Interviewer: The target is a bacterial protein containing a transcriptional coactivator p15 (PC4) C-terminal domain: MAESQEFKPLAMVGTLSTSDTSELRFYVDEYRGYPYASIRTFVSRENYSGPTKAGITMNPEVLTKVIETLEQLPPEPQASEDQELARIPRKTGLELVVRITLYRDSTGVDMREWVDDGTYKGWSKRGVRIPYGDLKKSLEYLAEMLALLREKSKSARAGTAPQAKPAASPEKKPRGRKASGEAPSEKAG

The starting design is a 65-residue minibinder: MLTDDEEDFVAEEIEKQVREYAEKNGLSEEEFKQELMYNLMPFYAALEIGDPEIEKIARELLKQR

Here is the predicted structure of the unmutated complex.
């Protein structure tokens, strides 16, 4: 997606096209000194090119369990119905659920948040689905993300992250412009 | 925890504020898109990580709608 070259996480690991106007991005970034790995749907529309809420964020423990879960899958899809593969606890009331999903002739891996916080119980819109044919490439991206995430988790616990209130501040401190080795390191790690 | 509709409202408010900032400071369209991305990415991360400060700020914004 040409309009997305200004997206500069700590490390952009890879992408998978999902439509003419959308793609999944696999990357490592930082929030308030807390590095994280993410798979997220980005869109490219005439008025907007950027992230959507359809995505998941993972720390090293969660990412490890995702990789372990997906590594057990055969190279060819063999499930004859939807199949839950794992429920990975996040915190009280929140789980990342990994499933095989079948839709006619399309098998995919769905990774989606499930909420059960005492007042709401159900799926979140926070999730992604990877076509089974892209599983091998996705695992390569995930392994690279884990290695980078572990490296950065050991060393980069430094900064104060921004507030969610978007003062539209020109400071840009939390993205690692200058203070966290902004330009050179974020592309390749 | 914010609902999907609450998240949408806050994300729209973020975009509105970034647009106002961009207009005030004469940012190009490309600069606006970059600034918006730099604000939205941390917001989505904060929600997933469960940052209570961000949730509190979001709820203050929601009281104003």
């Amino acid at each position: 997606m040409a309009e997305s070259q200004e997206f500069k996480p700590l490390a952009m690991v890879g992408t998978l096209s999902t439509s003419d106007t959308s793609e999944l991005r696999f990357y490592v970034d930082e929030y308030r000194g807390y590095p994280y790995a993410s798979i997220r749907t980005f869109v490219s529309r005439e008025n907007y090119s950027g992230p959507t809420k359809a995505g998941i964020t993972m720390n090293p423990e969660v990412l490890t369990k995702v990789i372990e879960t997906l590594e057990q899958l055969p190279p060819e899809p063999q499930a004859s119905e939807d199949q839950e593969l794992a429920r990975i606890p996040r915190k009280t009331g929140l789980e990342l659920v990994v499933r095989i999903t079948l839709y006619r002739d399309s098998t995919g891996v769905d990774m989606r948040e499930w909420v059960d916080d005492g007042t709401y119980k159900g799926w979140s819109k926070r999730g992604v689905r990877i076509p089974y044919g892209d599983l091998k490439k996705s695992l390569e991206y995930l392994a690279e993300m884990l290695a980078l995430l572990r490296e950065k988790s050991k060393s980069a616990r430094a900064g104060t992250a921004p507030q969610a209130k978007p003062a539209a501040s020109p400071e840009k401190k939390p993205r690692g412009r200058k203070a966290s080795g902004e330009a050179p390191s974020e592309k390749a790690g | 925890m914010l609902t999907d509709d609450e998240e949408d409202f806050v994300a729209e408010e973020i975009e509105k504020q970034v647009r106002e900032y961009a207009e005030k400071n004469g940012l190009s369209e490309e600069e606006f898109k970059q600034e918006l991305m730099y604000n939205l990415m941390p917001f989505y991360a904060a929600l997933e990580i469960g940052d209570p400060e961000i949730e509190k700020i979001a709820r203050e914004l929601l009281k104003q709608r």

Where do they meet?

Designer: The binder's second helix lies across the target's strands. Its Met37 and Met41 rest on target Phe7, Phe42 and Pro51, while its Pro42, Ala45, Ala46 and Ile49 gather around target Tyr31. From the first helix, Glu7 and Asp8 form salt bridges with target Arg126 and Lys53, respectively. All structures and outcomes here are computed, with no experimental confirmation.

Interviewer: True or false: P42Y would outperform the starting design in binding the target.

Designer: True, by a large predicted margin. Tyr42 keeps proline's contact with target Tyr31 and adds target Pro174, while binder Tyr38 leaves target Arg175. Tyrosine offers a broader surface, and removing proline probably steadies the second helix. This design becomes the parent sequence, on which swaps are built.

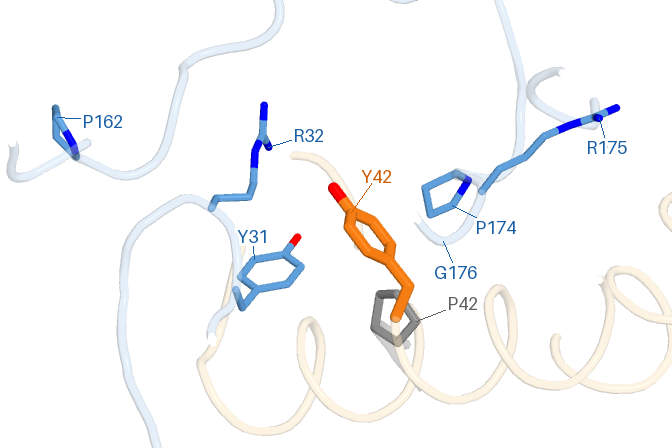
P42Y is shown with the old side chain gray, the new one orange, and target residues including Tyr31 and Pro174 blue. The close-ups each come from a single predicted structure, whose polar contacts are dashed; the text follows the consensus of the predictions, so the two can differ.

Interviewer: What does Q34S do to affinity?

Designer: Raises it, the prediction says. Both side chains touch target Glu6 from the second helix, but the binder shifts and gains contacts elsewhere, including its Glu7 with target Lys53 and its Tyr42 with target Lys165. The smaller serine may let the helix settle better. The swap joins the parent sequence.

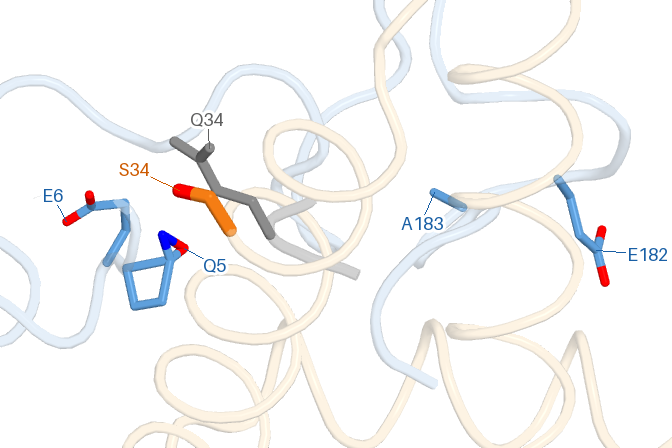
Q34S is shown beside target Gln5 and Glu6.

Interviewer: Describe the predicted binding consequence of E48D.

Designer: Decline. In the parent sequence, Glu48 on the second helix makes a salt bridge with target Arg40 and a hydrogen bond to target Thr57. Aspartate keeps both and even pairs with target Arg126, but binder Glu7 stops packing against target Lys53. Perhaps the shorter side chain pulls the binder into a poorer position. Glu48 stays.

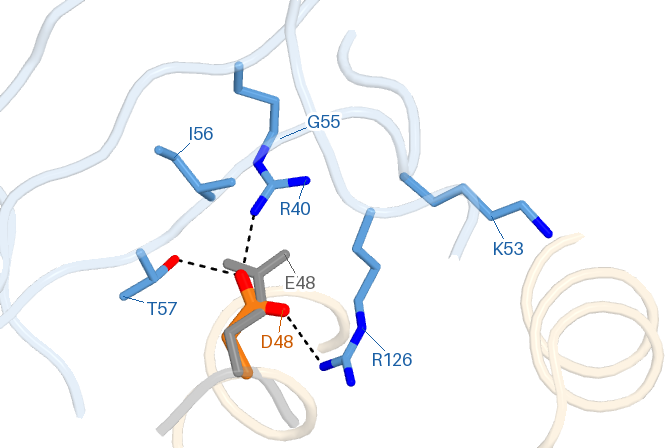
E48D is shown with target Arg40, Thr57 and Arg126.

Interviewer: Is the I57E design a weaker or stronger partner?

Designer: Much weaker, as modelled. Ile57, on the third helix, only grazes target Pro170. Glutamate gains a salt bridge with target Arg32, but other contacts go, including binder Ala45 against target Tyr31. A charge here may disturb the binder's own hydrophobic packing. The swap is dropped.

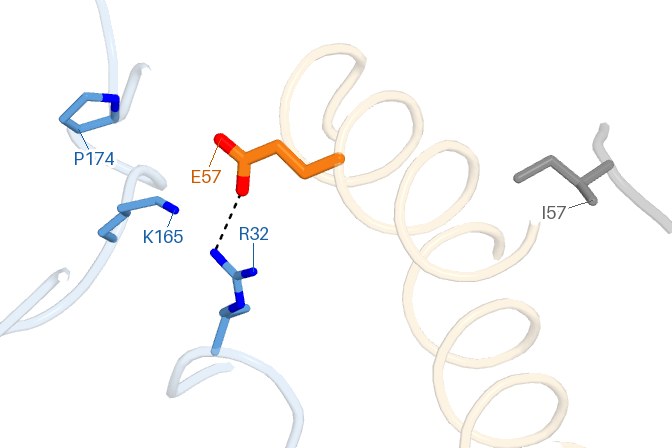
I57E is shown near target Arg32, with the old binder laid onto the new pose.

Interviewer: True or false: E53F would outperform the parent sequence.

Designer: False, it is predicted to underperform badly. Binder Glu53, also on the third helix, has no consistent target partner in the parent sequence. Phenylalanine reaches target Pro166, but again binder Ala45 loses target Tyr31, among other losses. The new contact seems a poor trade, and Glu53 stays.

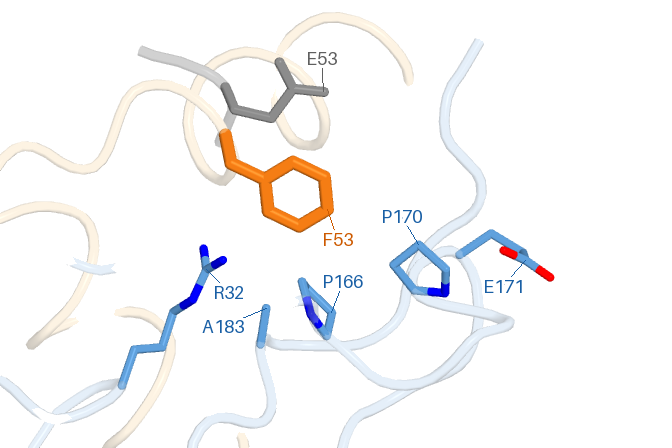
E53F is shown with target Arg32 and Pro166.

Interviewer: How does V10T affect affinity?

Designer: It sharply reduces the predicted affinity. Neither residue makes a lasting target contact from this first-helix position, yet the binder docks differently, so direct contacts don't explain it. Threonine is similar in size but polar, and might unsettle the binder's core. Val10 stays.

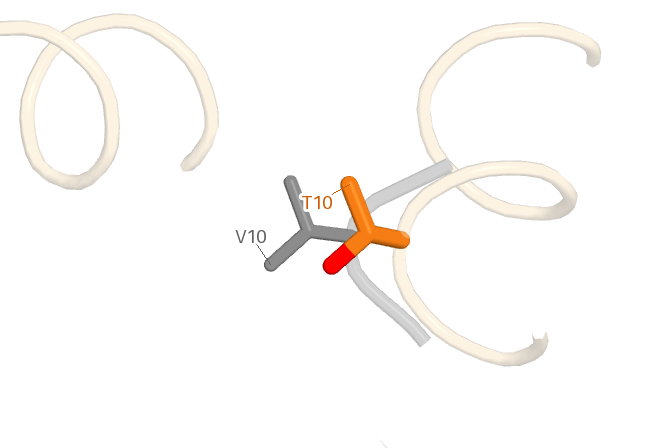
V10T is shown with the old binder laid onto the new pose and no target residue close enough to draw.

Interviewer: A verdict on the predicted effect of E7W and I54M together?

Designer: Improvement. Trp7 gives up glutamate's salt bridge with target Arg126 and lies against that residue and target Lys53. Aromatic rings suit such long, positively charged side chains. On the third helix, Met54 just brushes target Tyr31, as isoleucine does. Binder Asp4 gains a hydrogen bond to target Ser124, and binder Met1 moves from target Val115 to Lys91 and Asp117. Neither swap can be credited alone, and both enter the parent sequence.

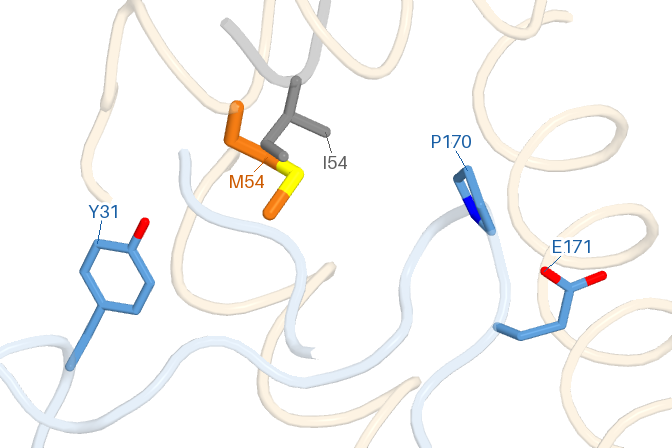
I54M is shown with target Tyr31, Pro170 and Glu171.

Interviewer: Do K24R and L40A together make a weaker or stronger partner?

Designer: Far weaker, by prediction. Position 24, on the first helix, has no stable target contact either way. On the second, Leu40 rests against target Tyr48, whereas alanine touches target Pro51 instead. Losing leucine's hydrophobic cover of that ring is a plausible cause, though the paired swaps leave it uncertain. Neither is kept.

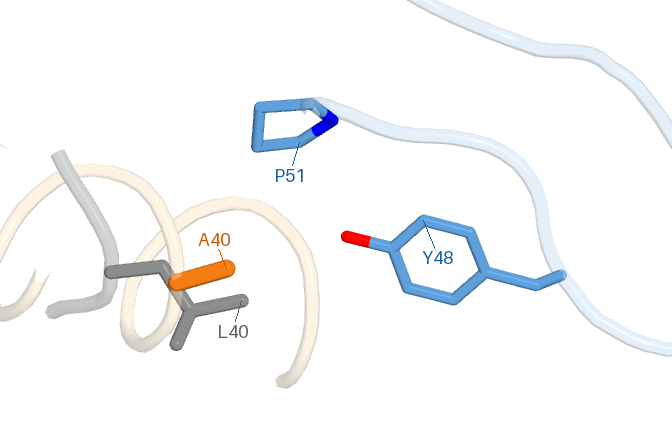
L40A is shown with target Tyr48 and Pro51.

Interviewer: True or false: E30V would bind better than the parent sequence.

Designer: False, the two are expected to roughly tie. Glu30, on the second helix, only skims target Ser4, and valine finds no regular partner, so there seems little at stake. The parent sequence stands.

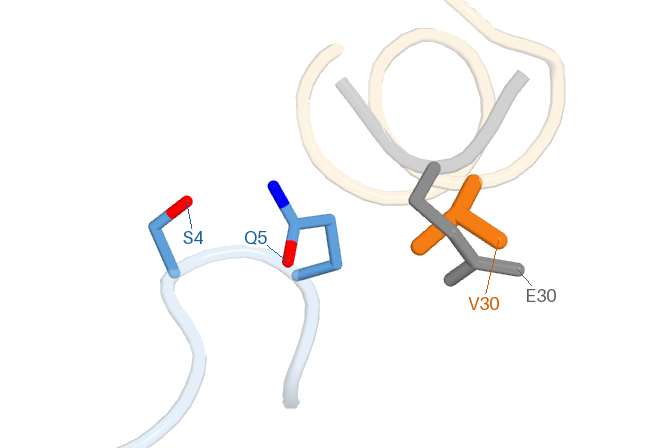
E30V is shown near target Ser4 and Gln5.

Interviewer: What does E48R do to affinity?

Designer: Reduces it greatly in the prediction. The links to target Arg40 and Thr57 vanish, and the binder sits differently, its arginine pairing with target Asp29 and touching target Phe7 and the backbone of Lys8. Arg40 probably repels the new positive charge. Together with E48D, this suggests the position needs both glutamate's charge and its reach. Glu48 stays.

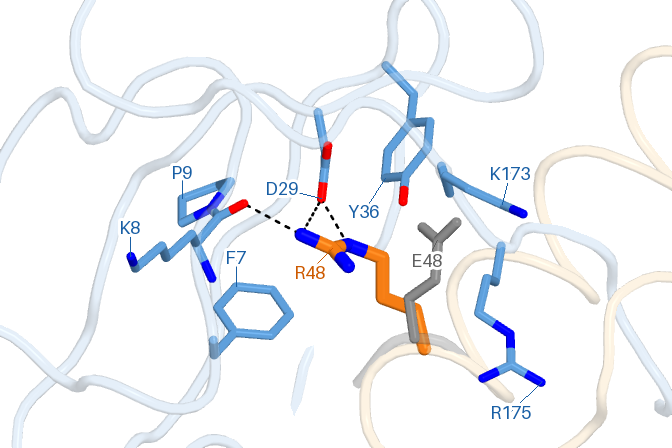
E48R is shown with target Phe7, Lys8 and Asp29, with the old binder laid onto the new pose.

Interviewer: What is the predicted consequence of Q17N?

Designer: Negligible. Gln17, on the first helix, lightly touches target Pro170, while asparagine meets target Lys173. Binder Tyr21 trades target Pro174 for Ala167 and Ala168, and binder Tyr38 gains a hydrogen bond to target Gln163. This stretch of the target looks flexible, which may make such contacts worth little. The swap is not kept.

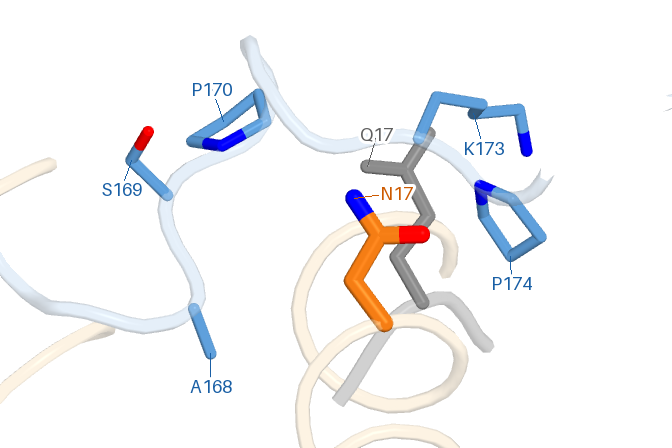
Q17N is shown with target Pro170, Lys173 and Pro174.

Interviewer: Is L61I weaker or stronger?

Designer: Apparently neither, as computed. Leu61, on the third helix, has only a glancing contact with target Ser169, and isoleucine has none that persists. Exchanging similar hydrophobic residues at the margin seems to matter little. Leu61 stays.

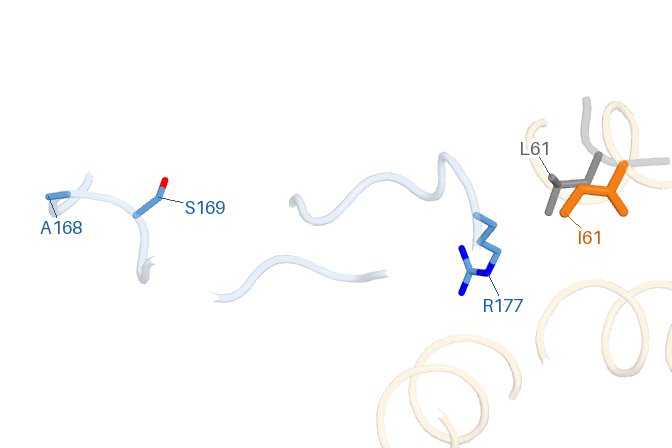
L61I is shown near target Ala168, Ser169 and Arg177.

Interviewer: True or false: Y38F would outperform the parent sequence.

Designer: False, predicted binding is about level. Tyr38, on the second helix, has no settled target contact in the parent sequence, and phenylalanine scarcely reaches target Arg175. The hydroxyl appears dispensable, but the parent sequence is unchanged.

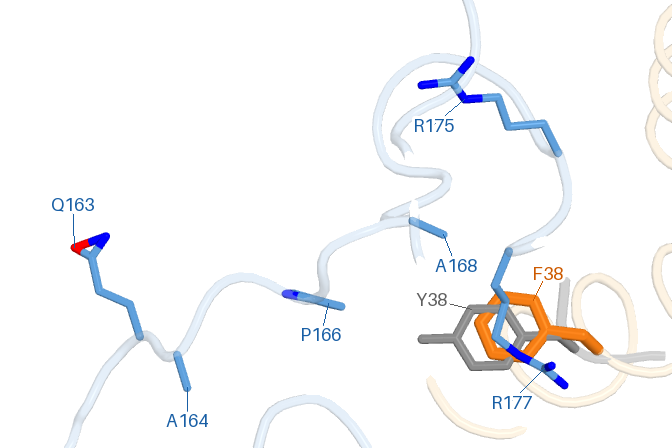
Y38F is shown with target Gln163 and Arg175.

Interviewer: What happens to affinity with D8K?

Designer: It is predicted to fall steeply. Binder Asp8 forms a salt bridge with target Lys53, and lysine would put like charges face to face. Repulsion is only an inference, because this design cannot be placed reliably on the target. Asp8 stays.

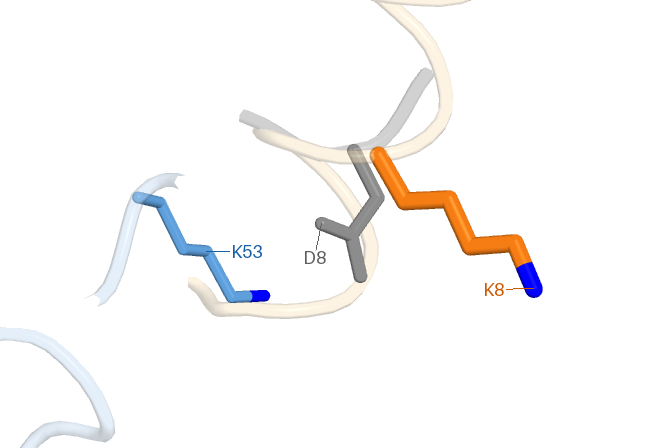
D8K is shown beside target Lys53, with the variant laid onto the earlier design's pose.

Interviewer: A verdict on the predicted binding change with L36Q?

Designer: None, or nearly. Leu36, on the second helix, grazes target Tyr48. Glutamine rests more fully against it, while binder Tyr21 loses target Pro174. The position seems to tolerate either side chain, and Leu36 stays.

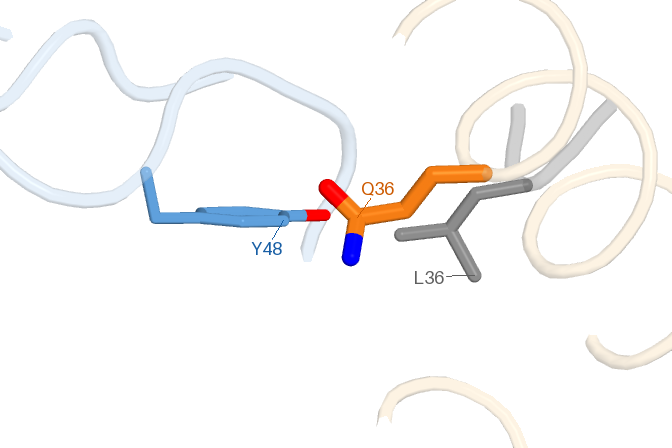
L36Q is shown beside target Tyr48.

Interviewer: Which design comes out best overall?

Designer: The one carrying E7W, Q34S, P42Y and I54M, with a confidently modelled interface and far better predicted binding than the start: MLTDDEWDFVAEEIEKQVREYAEKNGLSEEEFKSELMYNLMYFYAALEIGDPEMEKIARELLKQR

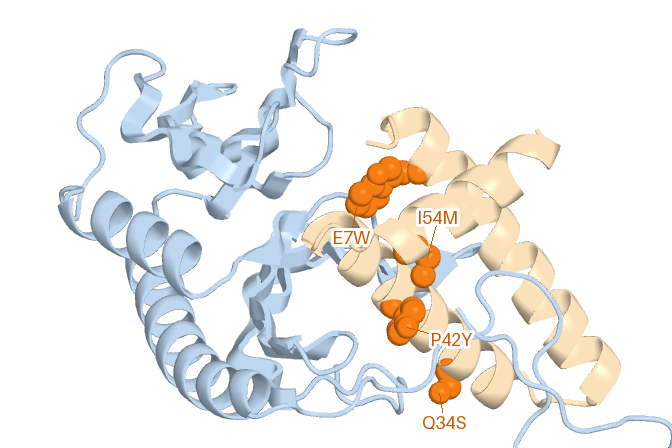
The whole final complex is shown with the target pale blue, the binder pale orange, and side chains that differ from the start as orange spheres.

Interviewer: So what does this target want from a binder?

Designer: The predictions favor a largely hydrophobic helix face across its strands. Binder Met37 and Met41 cover target Phe7, Phe42 and Pro51, binder Tyr44 lies against target Arg40 and Pro51, and binder Ala45, Ala46 and Ile49 surround target Tyr31, though no swap tests those positions. Beside Tyr31, tyrosine is much preferred to proline at binder position 42, and small serine beats glutamine at 34.

They also favor two acidic anchors on the binder, Asp8 facing target Lys53 and Glu48 reaching target Arg40 and Thr57. An aromatic residue at binder position 7 and a bulky hydrophobic one at 40 look useful, but that evidence comes from paired swaps.

The predictions argue against reversing either anchor's charge, shortening Glu48, or putting polar residues at binder Val10 and Ile57. They also give little reward for new contacts along the target's apparently flexible tail, especially when packing around its Tyr31 is lost.